Side-chain chemistry of a nanobody against a bacterial nuclear transport factor 2 family protein

A surface that mixes acidic, basic and hydrophobic groups poses an awkward problem: a binder must cover the nonpolar patches while finding partners for the charges it buries beside them. The site considered here, on a bacterial nuclear transport factor 2 family protein, spreads such a mixture over helix, strand and loop. All structures and binding effects below are computational estimates that still await experimental testing.

The target sequence is: MMTEGEKLIIELFEKIKKQQWDDIDKFIHPAFQSVHQDGSRNKEEEITTLKGLHMGEYYLSDFKMTQEQSLMVVTYTVRAQELIDGKHTLTKPSQRLSVFVKSRGRWRWLAHANFIPIEEVK

The starting nanobody is: QVQLQESGGGLVQAGGSLRLSCAASGGDLRAYPIGWFRQAPGKEREFVAASGAFNGRTYYADSVRGRFTISRDNAKNTVYLEMNSLKPEDTAVYYCAAARSDGFRGNDPESYPFWGQGTQVTVSS

Predicted starting complex, target first:
């Protein structure tokens, strides 16, 4: 049985894959922030980035969830197909941390951290 | 997918200045980390400068730090490389390149999937 945190991450990735930007806008908290190798982003900047991915299939693993009342922290690993030069290319696995907050009966994506992709060991 | 075009190259005397432009179409350049690279005849392509997405961190090769400045004009969907105090050693074809944040590794050209065609800069002594 999937945890609530796992369901939230799957919901996020389905929305991205299906390009459901109005639904994504409602899913993301107005005070959202994320960190990437090249800097921090707010909600508008994160959505702009997601729109440019043209993500195909995605593969999630290594879920770990901690919930404290209205806060949920989820860590996981993802590989995803991204469009590069007209072809979907599968990314290397990379680790993620996401924070959700429950407000007015709904979980919303509040914070996110991207880690540099895991290089394969020879 | 994003397409990049450099302009602003040319011939300049040592000590002079040039501003290179990297204009994008087919994508919102704000969301891409952007790098400038250069290649002199008979040499390997080398890193010059990079700017993270959304006016993020900037990175400079030691050989250009303090002389070159990378900046963005989001209204024009364009990234600039302002080059001051130019030296004959700066003579090269200059390329702009775009990465996705997931794969971005500042000075590593392999982490940039999208490249412009280049613009020639020649610095005379």
């Amino acid at each position: 049985m999937m945890t609530e945190g796992e369901k939230l991450i799957i919901e996020l990735f389905e929305k991205i894959k299906k390009q459901q930007w109005d639904d994504i806008d409602k899913f993301i908290h107005p005070a959202f922030q994320s960190v990437h190798q090249d800097g921090s982003r707010n909600k508008e900047e994160e959505i702009t980035t997601l729109k440019g991915l043209h993500m195909g299939e995605y593969y999630l693993s290594d879920f770990k969830m901690t919930q404290e009342q209205s806060l949920m922290v989820v860590t996981y690993t993802v590989r995803a197909q991204e469009l590069i030069d007209g072809k979907h290319t599968l990314t290397k696995p990379s680790q993620r941390l996401s924070v959700f907050v429950k407000s007015r009966g709904r979980w919303r994506w509040l914070a996110h951290a991207n880690f540099i992709p895991i290089e394969e060991v020879k | 997918q994003v397409q990049l075009q450099e302009s602003g190259g040319g011939l300049v005397q040592a000590g002079g200045s040039l501003r290179l432009s990297c204009a994008a179409s087919g994508g919102d350049l704000r969301a891409y980390p952007i790098g400038w690279f250069r290649q002199a005849p008979g040499k390997e392509r080398e890193f010059v400068a990079a700017s993270g997405a959304f006016n993020g961190r900037t990175y400079y090769a030691d050989s250009v730090r303090g002389r070159f400045t990378i900046s963005r004009d989001n209204a024009k969907n364009t990234v600039y490389l302002e080059m001051n105090s130019l030296k004959p050693e700066d003579t090269a074809v200059y390329y702009c390149a775009a990465a996705r944040s997931d794969g971005f590794r500042g000075n590593d050209p392999e982490s940039y999937p999208f490249w412009g065609q280049g613009t020639q800069v020649t610095v005379s002594s």

Residues are numbered sequentially along each chain, without an antibody numbering scheme. Each round alters the parent, meaning the best design so far, and is judged against it.

The first round puts tyrosine in place of the nanobody's Arg100 and tryptophan in place of Gly106, both in CDR3, and the variant ranks better. Arg100 forms a salt bridge with target Glu82 and hydrogen bonds to the backbone of Gly52 and Leu83. Tyrosine keeps the Leu83 bond and lies against Leu53, Glu82 and Ile84, a partly hydrophobic patch that plausibly suits a ring. The binder's Asp102 also no longer sits near the like-charged Glu82. Trp106 makes no lasting contact, but the effects cannot be separated. Both substitutions enter the parent.

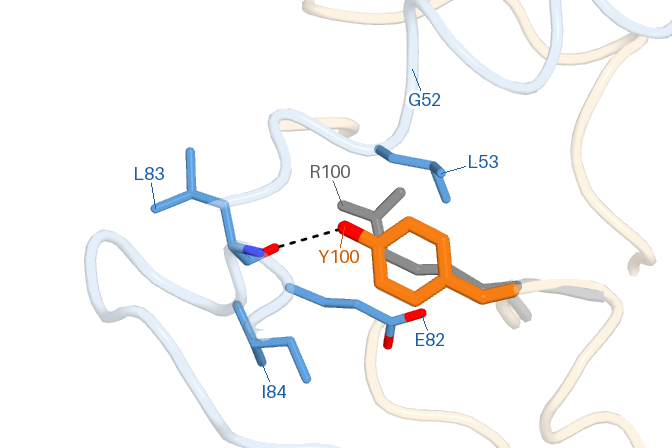
Tyrosine in place of Arg100 near target Leu53, Glu82, Leu83 and Ile84, with the old side chain gray, the new one orange and the target blue. Throughout, dashed lines are the polar contacts of just the one model drawn; the text follows the consensus of the predictions, so the two can differ.

With aspartate in place of Ala53 in CDR2 and glutamine in place of Asp102, the design ranks far worse. Asp53 bonds to target His36 and Arg41 but loses alanine's backbone hydrogen bond to Asp38. Asp102 engages target His36, Gln37, Arg96 and Asn114, whereas neutral glutamine only brushes Leu53, Glu82 and Arg96. Losing this polar network is a likely cost, though either substitution could contribute.

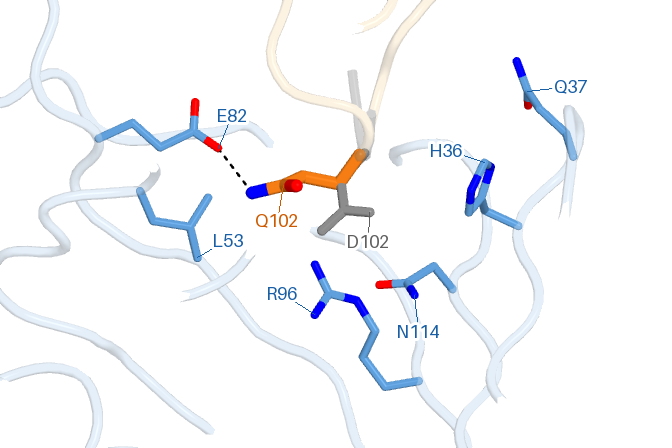
Glutamine in place of Asp102, with target His36, Gln37, Arg96 and Asn114.

Asparagine in place of Pro33 in CDR1, together with leucine in place of Phe54 in CDR2, ranks far worse. In the parent, Phe54 rests on target Arg41, Glu45 and Thr48, while Pro33 only grazes Asp38. The variant cannot be placed reliably on the target, so contacts offer no explanation.

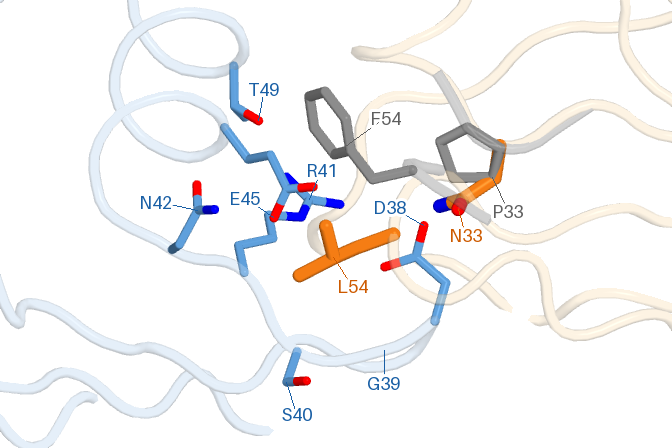
Leucine in place of Phe54 and asparagine in place of Pro33, overlaid on the parent's pose near target Asp38, Arg41 and Glu45.

The next round places leucine at Ala53 and isoleucine at Phe54, and ranks far worse. Its binding mode is likewise uncertain. Adjacent branched side chains may crowd the loop where Ala53 bonds to target Asp38, but that is conjecture.

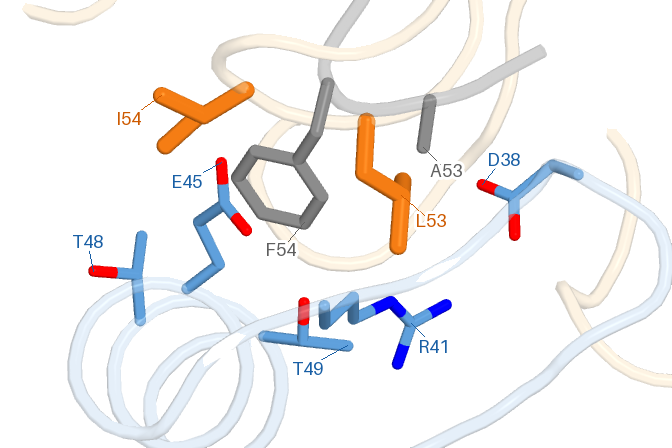
Isoleucine in place of Phe54 and leucine in place of Ala53, near target Asp38, Arg41, Glu45 and Thr48.

Proline in place of Phe114, late in CDR3, ranks worse. The phenylalanine covers target Ile84, whereas proline makes only a glancing contact with Asp85, and the binder's Ser101 loses contact with His36 and Asp38. Both the lost hydrophobic cover and proline's restricted backbone could be responsible.

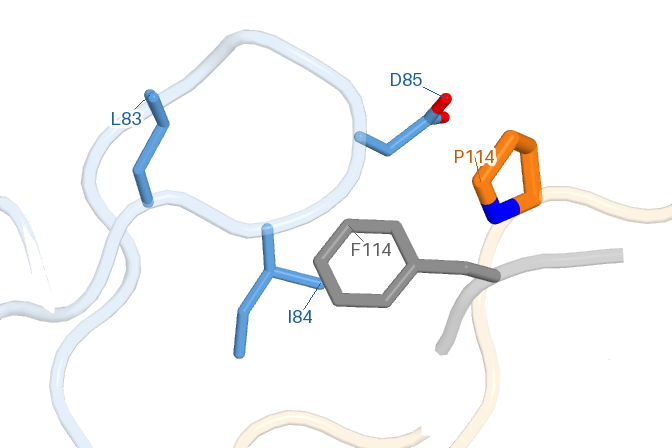
Proline in place of Phe114, beside target Leu83, Ile84 and Asp85.

When leucine replaces Arg30 in CDR1 and arginine returns in place of Tyr100, the design ranks worse. Arg30 skims target Thr48, and leucine finds no stable partner. Arg100 recovers the Glu82 salt bridge but gives up tyrosine's contacts with Leu53, Leu83 and Ile84. As in the first round, covering this patch appears more useful than pairing with its charge, although neither comparison isolates position 100.

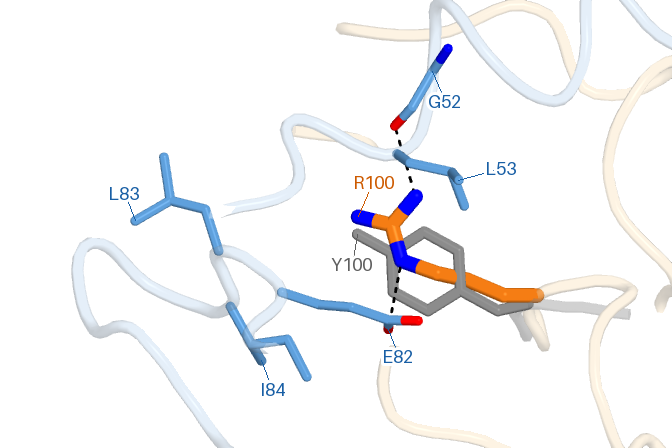
Arginine in place of Tyr100, among target Gly52, Leu53, Glu82, Leu83 and Ile84.

Tried alone, leucine in place of Phe54 ranks about level with the parent and is not retained. It preserves the contacts with target Arg41, Glu45 and Thr48 and adds Thr49, so aliphatic bulk can apparently stand in for the ring. This implicates Asn33, alone or in combination with leucine, in the third round's decline, perhaps because Pro33 helps hold its loop in shape.

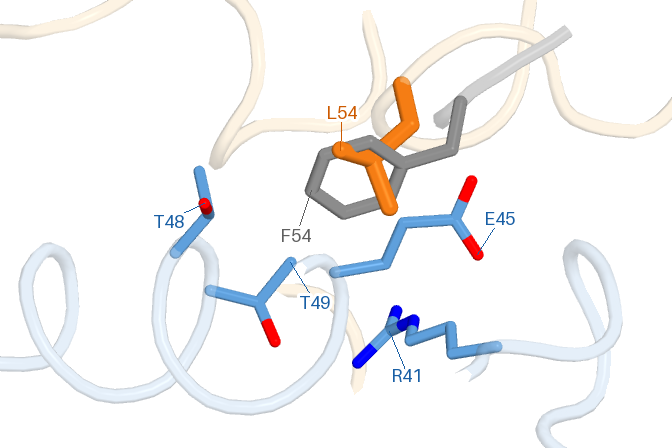
Leucine in place of Phe54, against target Arg41, Glu45, Thr48 and Thr49.

Serine in place of the nanobody's Gly52, in CDR2, ranks worse. Glycine scarcely reaches target Asp38, while serine presses against it without forming a hydrogen bond, and the binder's Ser101 loses contact with His36. The hydroxyl may be buried without a partner, or the loop may need glycine's conformational freedom.

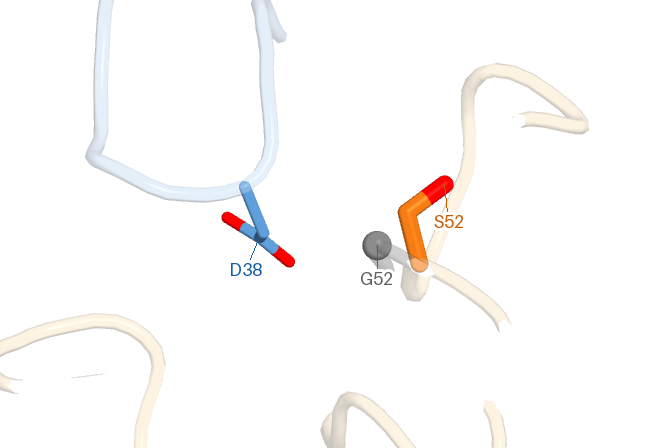
Serine in place of Gly52, next to target Asp38.

Histidine in place of Asn55 in CDR2, paired with tyrosine in place of Phe104 in CDR3, ranks better. Asn55 has no consistent partner, but histidine hydrogen bonds to target Glu45. Tyr104 retains phenylalanine's contact with Asp38 and adds a hydrogen bond to it, while also lying against Gln37 and bonding to it through the backbone. Each new side chain offers a donor to a carboxylate, which probably outweighs the loss of Asp102's salt bridge to target Arg96. The credit cannot be divided, and both pass into the parent.

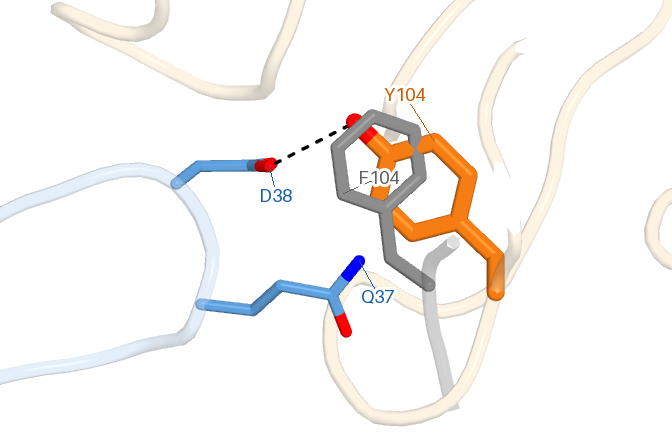
Tyrosine in place of Phe104, with target Gln37 and Asp38.

Combining serine in place of Gly52 with tryptophan in place of Tyr104 gives a design that ranks worse. Serine again meets target Asp38. Tryptophan keeps the backbone bond to Gln37 but loses the hydrogen bond to Asp38, while the binder's His55 and Asp102 let go of Glu45 and His36, respectively. Since serine is unfavorable by itself, tryptophan's share is unclear.

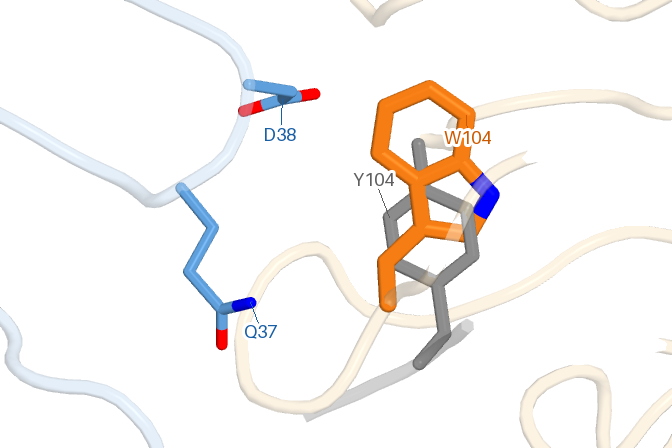
Tryptophan in place of Tyr104, with target Gln37 and Asp38.

The design with isoleucine in place of Ser101 and valine in place of Tyr104 ranks far worse. Isoleucine touches target Gln37 and Asp38 but cannot reproduce serine's hydrogen bond to Arg41, and valine retains only the backbone bond to Gln37. Between them, Asp102 loses its hold on His36. Purely hydrocarbon side chains seem poorly matched to this polar loop of the target.

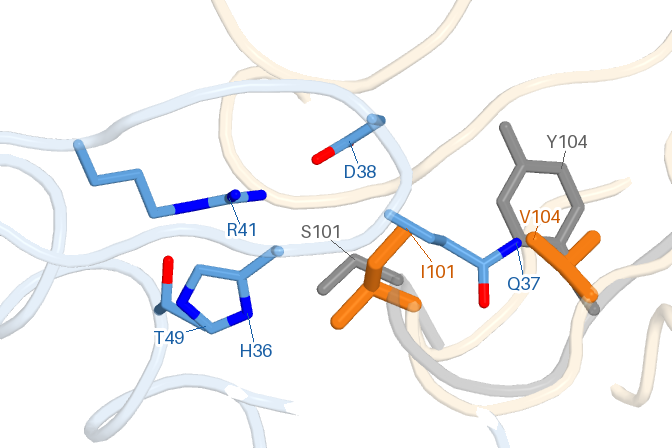
Isoleucine in place of Ser101 and valine in place of Tyr104, near target His36, Gln37, Asp38 and Arg41.

Tryptophan in place of Ala53, with asparagine in place of Phe54, ranks far worse. Trp53 spreads over target Asp38, Ser40, Arg41, Glu45 and Thr49, but the backbone bond to Asp38 disappears, and Asn54 only just reaches Glu45. Bulk at 53 apparently does not make up for losing that bond and the packing at 54.

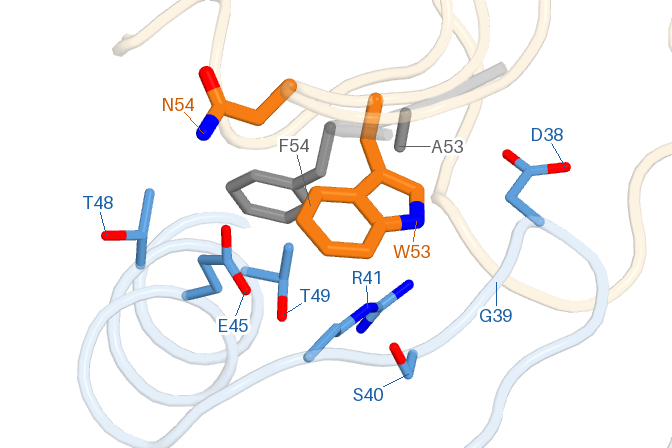
Tryptophan in place of Ala53 and asparagine in place of Phe54, near target Asp38, Arg41, Glu45 and Thr49.

A lone tryptophan in place of Phe54 ranks better and joins the parent. It maintains the packing against target Arg41, Glu45 and Thr48 and adds a hydrogen bond to Thr49, presumably through the indole NH. The binder's Asp102 also gains a salt bridge to Arg41 and a hydrogen bond to Asn114. Leucine reaches Thr49 without improving the rank, which suggests that the larger ring or its donor makes the difference.

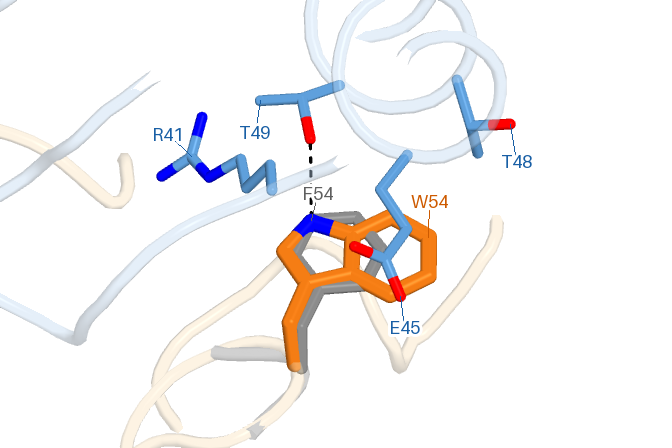
Tryptophan in place of Phe54, against target Arg41, Glu45, Thr48 and Thr49.

With glycine in place of Ser101 and phenylalanine in place of Tyr104, the variant ranks far worse. Each substitution removes a hydroxyl. Glycine loses the hydrogen bond to target Arg41, and phenylalanine still touches Asp38 but bonds to neither it nor Gln37. Asp102 also exchanges Arg41 for Arg96. The hydroxyls probably help secure CDR3, though their separate contributions are unresolved.

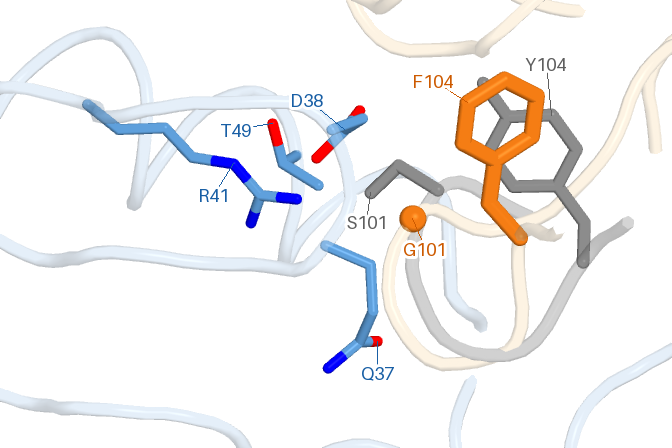
Phenylalanine in place of Tyr104 and glycine in place of Ser101, near target Gln37, Asp38 and Arg41.

Lysine in place of Asp102 ranks far worse. The aspartate hydrogen bonds to target His36 and Asn114 and pairs with Arg41, whereas the lysine variant yields no dependable model of the complex. A longer, positive side chain would probably be repelled near Arg41 and Arg96.

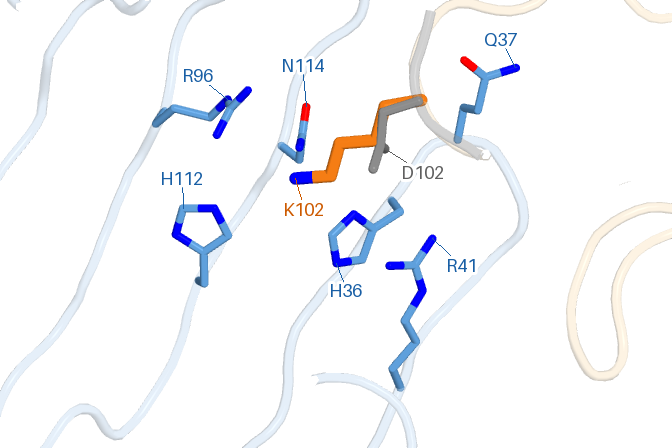
Lysine in place of Asp102, overlaid on the parent's pose near target His36, Arg41, Arg96 and Asn114.

The best design is therefore that of the thirteenth round, carrying Trp54, His55, Tyr100, Tyr104 and Trp106. It ranks far better than the starting nanobody, and its interface is predicted with confidence.

Its sequence is: QVQLQESGGGLVQAGGSLRLSCAASGGDLRAYPIGWFRQAPGKEREFVAASGAWHGRTYYADSVRGRFTISRDNAKNTVYLEMNSLKPEDTAVYYCAAAYSDGYRWNDPESYPFWGQGTQVTVSS

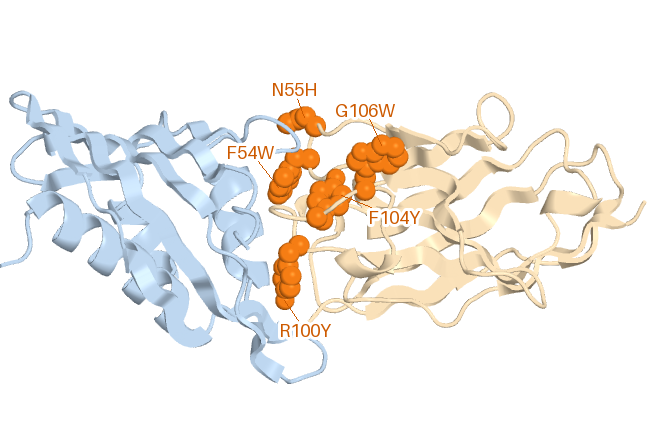
The final complex, with the target pale blue, the binder pale orange and the side chains that differ from the start as orange spheres.

The predictions favor a binder whose CDR2 and CDR3 combine packing with hydrogen bonding. Position 54 needs bulk against the target's Arg41, Glu45 and Thr48, preferably a tryptophan that also bonds to Thr49. Asp102 supplies a short acidic side chain among target His36, Arg41 and Asn114. With less certainty, because they change only in pairs, the models prefer Tyr100 over the target's Leu53 and Glu82, Ser101 facing Arg41, and the donors His55 and Tyr104 facing Glu45 and Asp38. Trp106 comes along without a demonstrated role.

The computed results argue against positive charge at binder position 102, serine at 52 and proline at 114. More tentatively, they discourage replacing Pro33, enlarging Ala53 or removing the hydroxyls at 101 and 104. Added contact alone is no guide to predicted binding here; the favored side chains cover the surface while giving its polar groups a partner.